Engineer: A phenylalanine on a loop of XisI, a protein from the Terrabacteria group, lies where both chains of an antibody Fv meet it.

The target sequence is: MERINYSELIQKILKGHLANDLNDTEVQLICDPKEHHYLIINLGWKEAEYQRVYGCIIHIDIKDNKIWIQRDFTEVGIANELLAAGVPKQDIVLGFQAPYKRKFTEFAVG

The starting Fv is: VH: QVQLVQSGAEVKKPGASVKVSCKASGYTFKGGLINWMRQAPGQGLEWMGWIFPLNGATTYADKFQGRVTFTLDTSISTAYMELSRLRSDDTAVYYCARDPVYTQPANAFDIWGQGTLVTVSS VL: DVVMTQSPLSLPVTLGQPASISCRSSQSLVSSNGNTYLHWYLQKPGQSPQLLIYEVSNRFSGVPDRFSGSGSGTDFTLKISRVEAEDVGVYYCMQATHGPPTFGQGTKLEIK

Structure prediction before any mutation:
């Protein structure tokens, strides 16, 4: 049985989300594989350069050998992509969910 | 398009039961919680509970525990709310709403059904 | 249960003027994970509620930028920078930090 390298898997998944930027804005992948912080940021200007766009779309940490999804504004869901790649449910935490509700999601609580 | 479509209005007598349906379309039914709320005439919103289509887990508000039952038919992407032993103060519009589980906005009701009026009168 | 108190309950506003709605909770809405699950809904006349603002200050998809939310802890505010006719309805805050979710009593916004 092969062990999944979560850092490499997360980076691969996040690179796939870069291909969706077709507007006046830019999507940046930010990875710190030493401290295990992985982010997709959308930034730029719209409406003829009068409105600043700046926001985190995806934020994933690795903590205590579990994948913490801290922010997920995708349609598909990062958790679903991780499951499809073979990550066990007990290794995934929906960090953006309220703690009292996590126990009902079938993912890890922490 | 993502939507929740509810069954039509009902008129019931005290002591009867009512069953309201909520049919989902345009998204993966098992991926979101279905919450139930009600709104009495001229009043605010009141949460009744939720059901998770993935596994059938439920939570009922204390006020309705023992009178309300949530069920599912996942083959037709439909949730049901049954309220028993109706009384006149159960007259309200009943709403279903989706709470996304695996994405944000978390713990928010991003899609609502159109509402079902249940009138309880003698 | 967390009690949510809105102020004012009735808000007559002249078209084009700003509006501000207050929401106060009986407990802190900051979860142990640092997030605050305070949401705002608008129920237009004859319609079901619709999500406007989630997690204090994030506008939901399709919501105009004249709507903004702010606050922390127990005190929250929804602002409309310039009220339009389509903004008429009842505004509800809701907390989901603590189970069960609870709503404020609503603020009816009317054009005077």
């Amino acid at each position: 049985m092969e062990r999944i390298n979560y850092s490499e898997l997360i980076q691969k998944i996040l690179k796939g989300h870069l291909a969706n930027d077709l507007n006046d804005t830019e999507v940046q992948l930010i990875c710190d594989p030493k401290e295990h912080h992985y982010l997709i940021i959308n930034l730029g200007w719209k409406e003829a350069e009068y409105q600043r766009v700046y926001g985190c779309i995806i934020h994933i940490d690795i903590k205590d050998n579990k994948i913490w999804i801290q922010r997920d504004f995708t349609e598909v869901g990062i958790a679903n992509e991780l499951l499809a790649a073979g990550v066990p449910k007990q290794d995934i935490v929906l960090g953006f969910q309220a703690p009292y509700k996590r126990k009902f999601t079938e993912f890890a609580v922490g | 398009q993502v939507q929740l479509v509810q069954s039509g209005a009902e008129v019931k007598k005290p002591g009867a039961s009512v069953k309201v349906s909520c049919k989902a379309s345009g998204y993966t039914f098992k991926g979101g919680l279905i919450n139930w709320m009600r709104q009495a005439p001229g009043q605010g919103l009141e949460w009744m509970g939720w059901i998770f289509p993935l596994n059938g887990a439920t939570t009922y508000a204390d006020k309705f525990q023992g009178r309300v039952t949530f069920t599912l038919d996942t083959s037709i992407s439909t949730a049901y709310m049954e309220l028993s032993r109706l009384r006149s103060d159960d007259t309200a519009v009943y709403y279903c709403a989706r709470d996304p589980v695996y994405t944000q906005p978390a713990n928010a009701f991003d899609i609502w059904g159109q509402g079902t009026l249940v009138t309880v009168s003698s | 249960d967390v009690v949510m108190t809105q102020s004012p309950l009735s808000l007559p506003v002249t078209l084009g003027q700003p509006a501000s709605i207050s929401c106060r909770s009986s407990q802190s809405l900051v979860s142990s994970n640092g997030n605050t699950y305070l949401h705002w809904y608008l129920q237009k006349p004859g319609q079901s509620p619709q999500l406007l603002i989630y997690e204090v200050s994030n506008r939901f998809s399709g919501v105009p930028d004249r709507f903004s939310g702010s606050g922390s802890g127990t005190d929250f505010t929804l602002k409309i920078s310039r009220v339009e006719a389509e903004d008429v309805g009842v505004y509800y805050c809701m907390q989901a930090t603590h189970g069960p979710p609870t709503f404020g009593q609503g603020t009816k916004l009317e054009i005077k």

How do they fit together?

Analyst: All the structures and binding effects here come from computation, not measurement. Numbering sequentially along each chain, that residue is target Phe96, contacted by VH Gln104, VH Ala106 and VL Tyr37. Nearby, VH Asp99 forms a salt bridge with target Lys101, while VH Trp50 and Phe52 rest against target Phe104.

Engineer: What does VL Ser31→Met do?

Analyst: Computed binding goes down. Methionine packs against target Pro99, which serine only grazes, but VL Asn33 loses its hydrogen bond to the target Gln97 backbone. The added bulk may unsettle that loop.

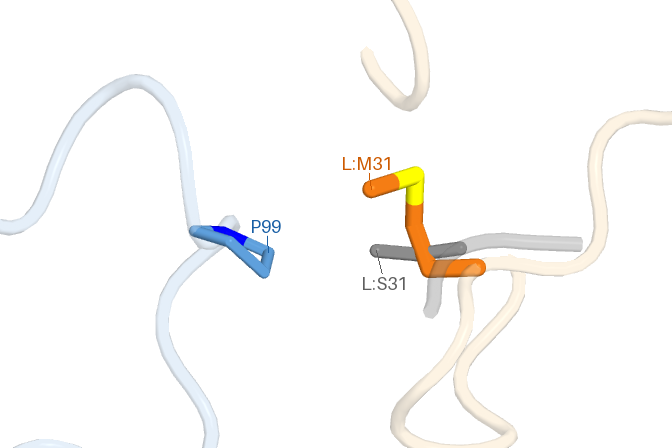
VL Ser31→Met beside target Pro99, with the old side chain gray, the new one orange and the target blue. Each close-up shows one of several predicted models, with close polar atoms joined by dashes; the discussion ignores those that don't recur across predictions.

Engineer: And VH Asn55→Val + Tyr102→Trp + Gln104→Phe?

Analyst: Predicted affinity is lower. Originally, Asn55 hydrogen-bonds to target Glu106, Tyr102 meets target Phe107, and Gln104 bonds to the target Asp72 backbone. Valine and phenylalanine cannot make side-chain hydrogen bonds, but this candidate has no reliable pose, and no single change can be blamed.

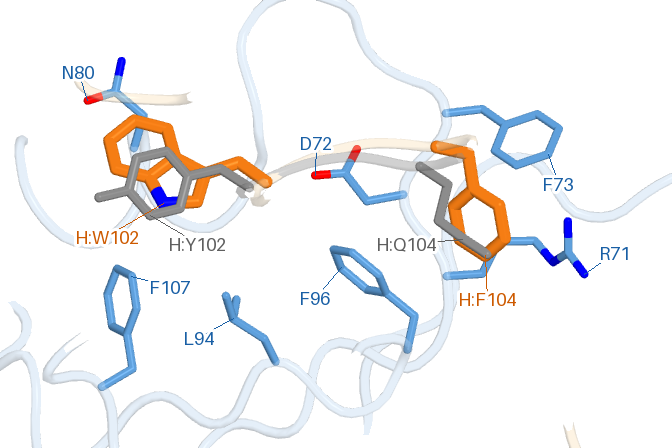
VH Tyr102→Trp + Gln104→Phe near target Asp72, Phe73, Phe96 and Phe107.

Engineer: What about VH Trp50→Val?

Analyst: The modelled interface deteriorates. Tryptophan's broad ring lies against target Phe104, whereas valine keeps no stable contact, probably because it is too short.

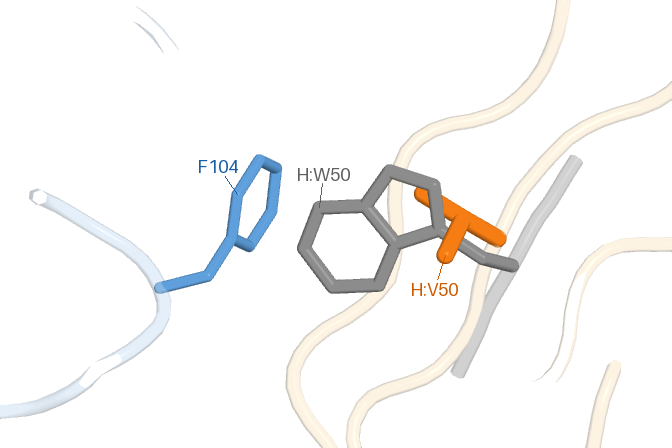
VH Trp50→Val beside target Phe104.

Engineer: How does VH Thr103→Lys + Gln104→Pro fare?

Analyst: It lowers computed binding. Thr103 only skims the target, but Gln104 fits against target Arg71, Phe73 and Phe96 and pairs backbones with Asp72. Proline lacks both a backbone NH and a side-chain amide, so it could disrupt that arrangement, though the new contacts are uncertain and lysine may contribute.

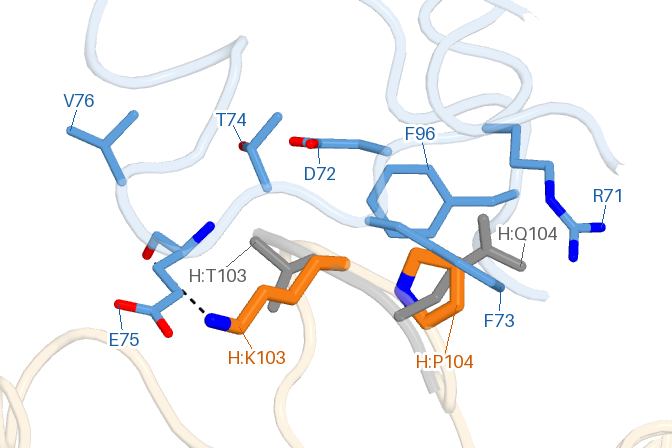
VH Thr103→Lys + Gln104→Pro near target Arg71, Asp72, Phe73 and Phe96.

Engineer: And VH Phe52→Tyr + VH Pro100→Asp + VL Asn33→Asp?

Analyst: Predicted affinity is higher, making this the running best. VL Asp33 trades hydrogen bonds to the target Gly95 and Gln97 backbone for a salt bridge with target Arg102. VH Asp100 bonds through its backbone to target Gln97, which proline hardly reaches, while VH Tyr52 sits more loosely on target Phe104 and Thr105.

Elsewhere, VH Thr103 and Pro105 settle against target Asp72 and Phe73, VH Asn107 switches a hydrogen bond from target Lys101 to the Phe96 backbone, and VL Ala96 loses its bond to target Tyr100. The new polar pairings plausibly help, but the three changes cannot be separated.

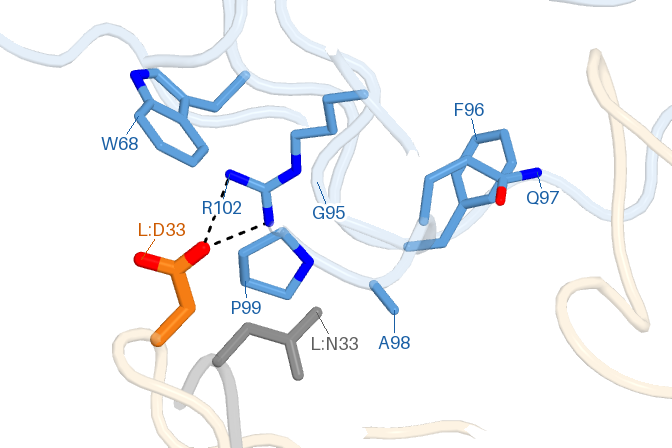
VL Asn33→Asp with target Gly95, Gln97, Pro99 and Arg102.

Engineer: On that background, what does VL Ala96→Val do?

Analyst: Computed binding drops. Alanine only brushes target Ala98 and Tyr100, and valine restores the backbone hydrogen bond to Tyr100. However, VH Asn107 loses its packing against target Ala98, as does VL Ser31 against target Pro99, suggesting that the branched side chain displaces its neighbours.

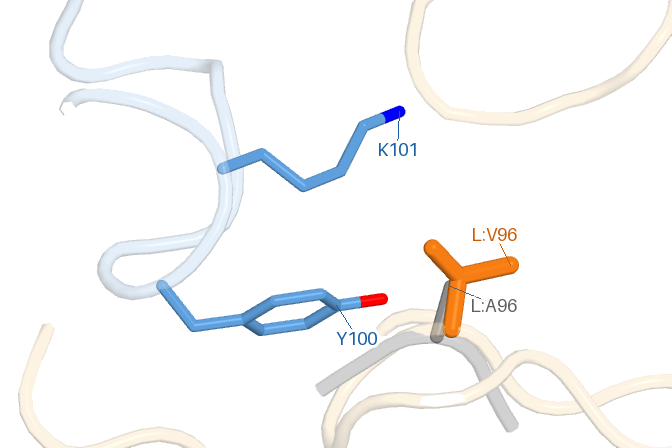
VL Ala96→Val near target Tyr100 and Lys101.

Engineer: What happens with VH Thr103→Asp?

Analyst: Predicted affinity is much lower. Threonine rests against target Asp72, so aspartate would bring like charges together. Repulsion is only an inference, since the candidate cannot be placed reliably.

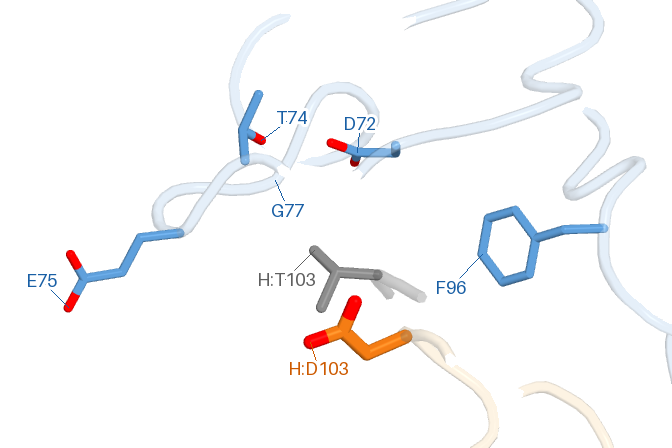
VH Thr103→Asp near target Asp72, Thr74 and Glu75.

Engineer: And VH Tyr52→Met + VL Ser32→Tyr?

Analyst: The modelled interface deteriorates sharply. Methionine keeps a faint contact with target Phe104 but none with Thr105. VL Tyr32 loses serine's light touch on target Pro99, and VL Ser31 stops packing there too. Hydrogen bonds gained elsewhere apparently do not compensate, and either change could be responsible.

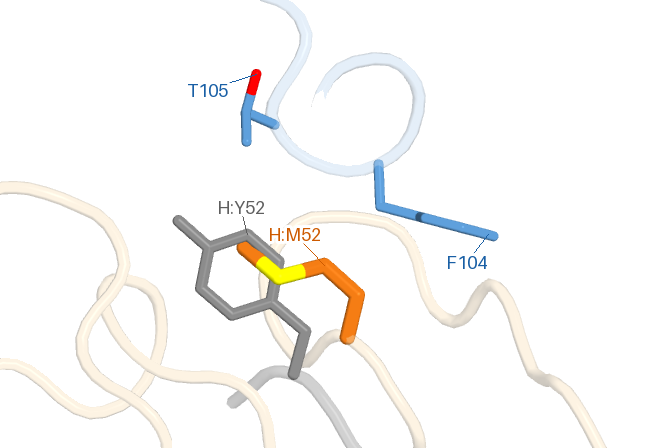
VH Tyr52→Met beside target Phe104 and Thr105.

Engineer: How about VH Asn107→Tyr?

Analyst: Computed binding goes down steeply. Asparagine nestles against target Gln97 and Ala98 and hydrogen-bonds to the backbone of Phe96 and Ala98. No dependable pose emerges for tyrosine, whose ring is probably too large to replace that compact amide.

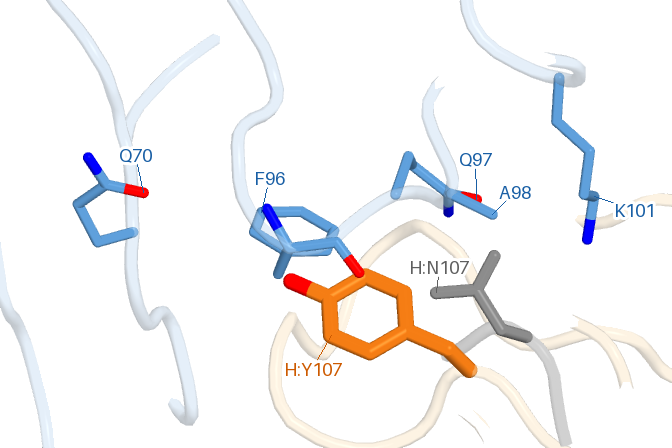
VH Asn107→Tyr laid onto the earlier design's pose, near target Phe96, Gln97 and Ala98.

Engineer: What comes of VH Asp100→Tyr + VL His98→Val?

Analyst: This pair gives far lower predicted affinity. VH position 100 loses its backbone bond to target Gln97, leaving glancing contacts, while VL position 98 stays marginal to target Tyr100. The VH loop also loses packing against target Asp72 and Phe73, and VH Asn107 exchanges its target Phe96 bond for one to Lys101. That suggests a shifted loop, without isolating either change.

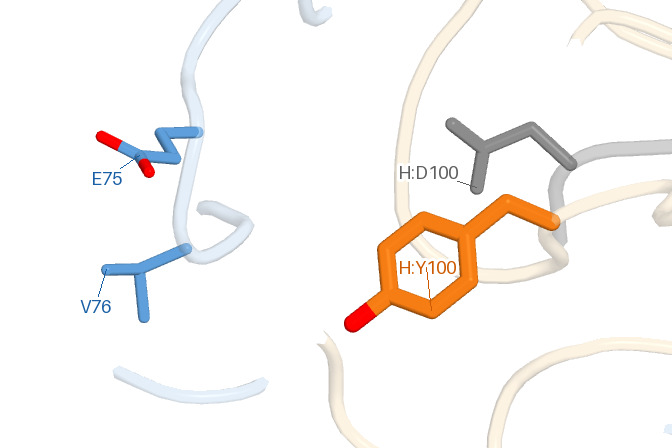
VH Asp100→Tyr near target Glu75 and Val76.

Engineer: And VH Ala57→Ser?

Analyst: Computed binding goes up, so serine joins the running best. Neither residue contacts the target steadily, and VH Thr103 stops packing against target Asp72. The contacts do not explain this gain.

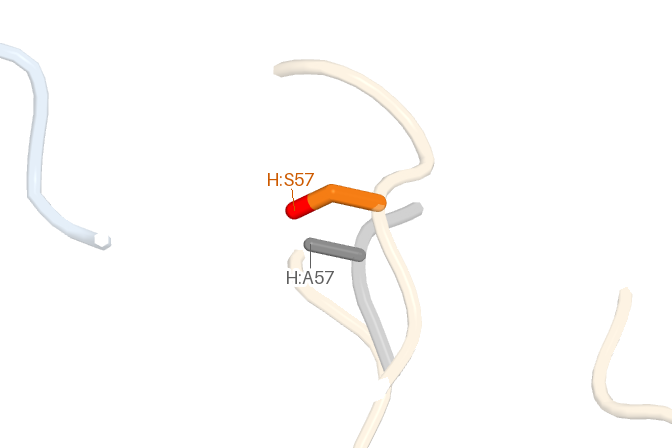
VH Ala57→Ser, with no target residue close enough to be drawn.

Engineer: What about VH Asp100→Leu + Asn107→Tyr?

Analyst: The modelled interface deteriorates greatly. Both original residues hydrogen-bond to the target stretch from Phe96 to Ala98, and their replacements cannot be positioned with confidence. Tyrosine is already damaging alone, so leucine's own effect remains unknown.

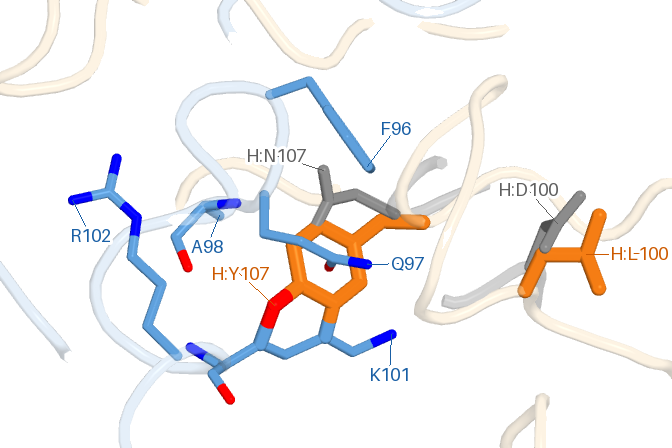
VH Asp100→Leu + Asn107→Tyr near target Phe96, Gln97, Ala98 and Lys101.

Engineer: How does VH Ala106→Thr fare?

Analyst: Predicted affinity is far lower. Alanine's methyl group sits directly against target Phe96. A larger, more polar side chain may not fit there, though there is no trustworthy pose to confirm it.

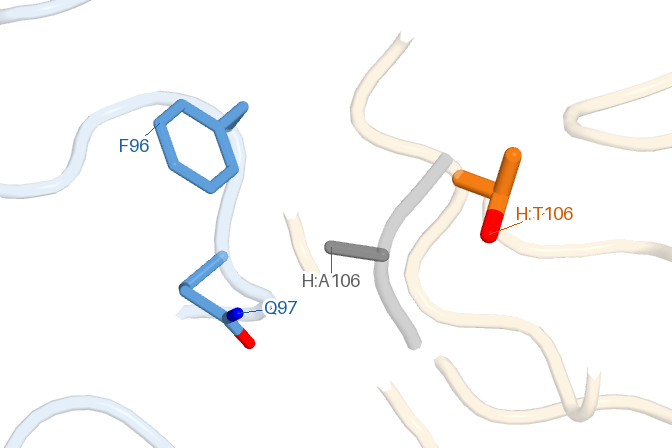
VH Ala106→Thr laid onto the earlier design's pose, beside target Phe96 and Gln97.

Engineer: And VH Leu33→Phe + VL His98→Tyr?

Analyst: The modelled interface improves, and both changes are kept. In the preceding design leucine scarcely reaches target Lys101, whereas phenylalanine packs against both Lys101 and Phe104. VL Tyr98, like histidine, only grazes target Tyr100. VH Asn107 gains a hydrogen bond to target Gln97, and VL Tyr37 packs against target Phe96 and bonds to its backbone. The new VH ring plausibly fills a gap, but its effect is not isolated.

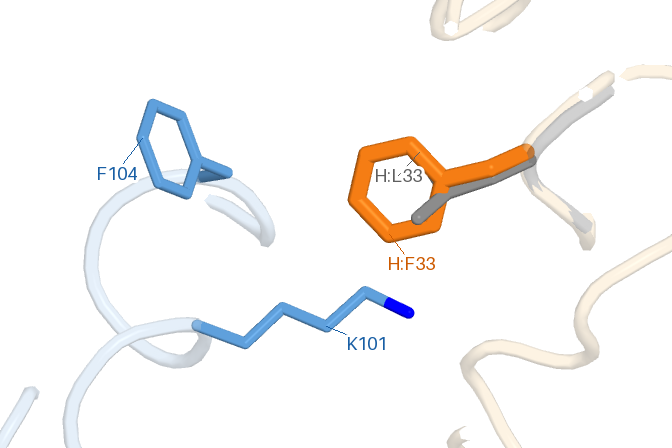
VH Leu33→Phe beside target Lys101 and Phe104.

Engineer: Which design is best overall?

Analyst: The one carrying VH Leu33→Phe + Phe52→Tyr + Ala57→Ser + Pro100→Asp and VL Asn33→Asp + His98→Tyr. Its predicted affinity is far higher than the starting design's, and its interface is modelled with confidence.

Its sequence is: VH: QVQLVQSGAEVKKPGASVKVSCKASGYTFKGGFINWMRQAPGQGLEWMGWIYPLNGSTTYADKFQGRVTFTLDTSISTAYMELSRLRSDDTAVYYCARDDVYTQPANAFDIWGQGTLVTVSS VL: DVVMTQSPLSLPVTLGQPASISCRSSQSLVSSDGNTYLHWYLQKPGQSPQLLIYEVSNRFSGVPDRFSGSGSGTDFTLKISRVEAEDVGVYYCMQATYGPPTFGQGTKLEIK

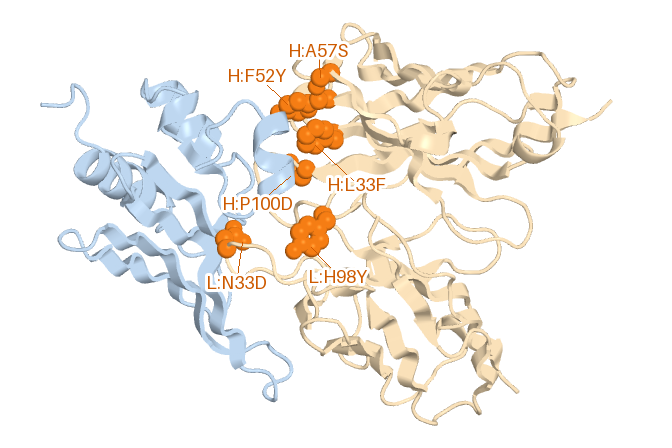
The whole final complex, with the target pale blue, the binder pale orange and side chains that differ from the start as orange spheres.

Engineer: What does this target want from a binder?

Analyst: The predictions favor a close fit around target Phe96 to Ala98: small Ala106 and the amides Gln104 and Asn107 in VH, Tyr37 in VL, and backbone hydrogen bonds from VH Asp100 and Val101. They favor aromatic rings at VH 33, 50 and 52 around target Phe104, and aspartates at VH 99 and VL 33 facing target Lys101 and Arg102. Several of these preferences rest on contacts or combined changes alone, and VH Ser57 helps for no visible reason.

They argue against shrinking VH Trp50, placing an acid at VH 103 near target Asp72, or adding bulk at VH 106, VH 107, VL 31 or VL 96.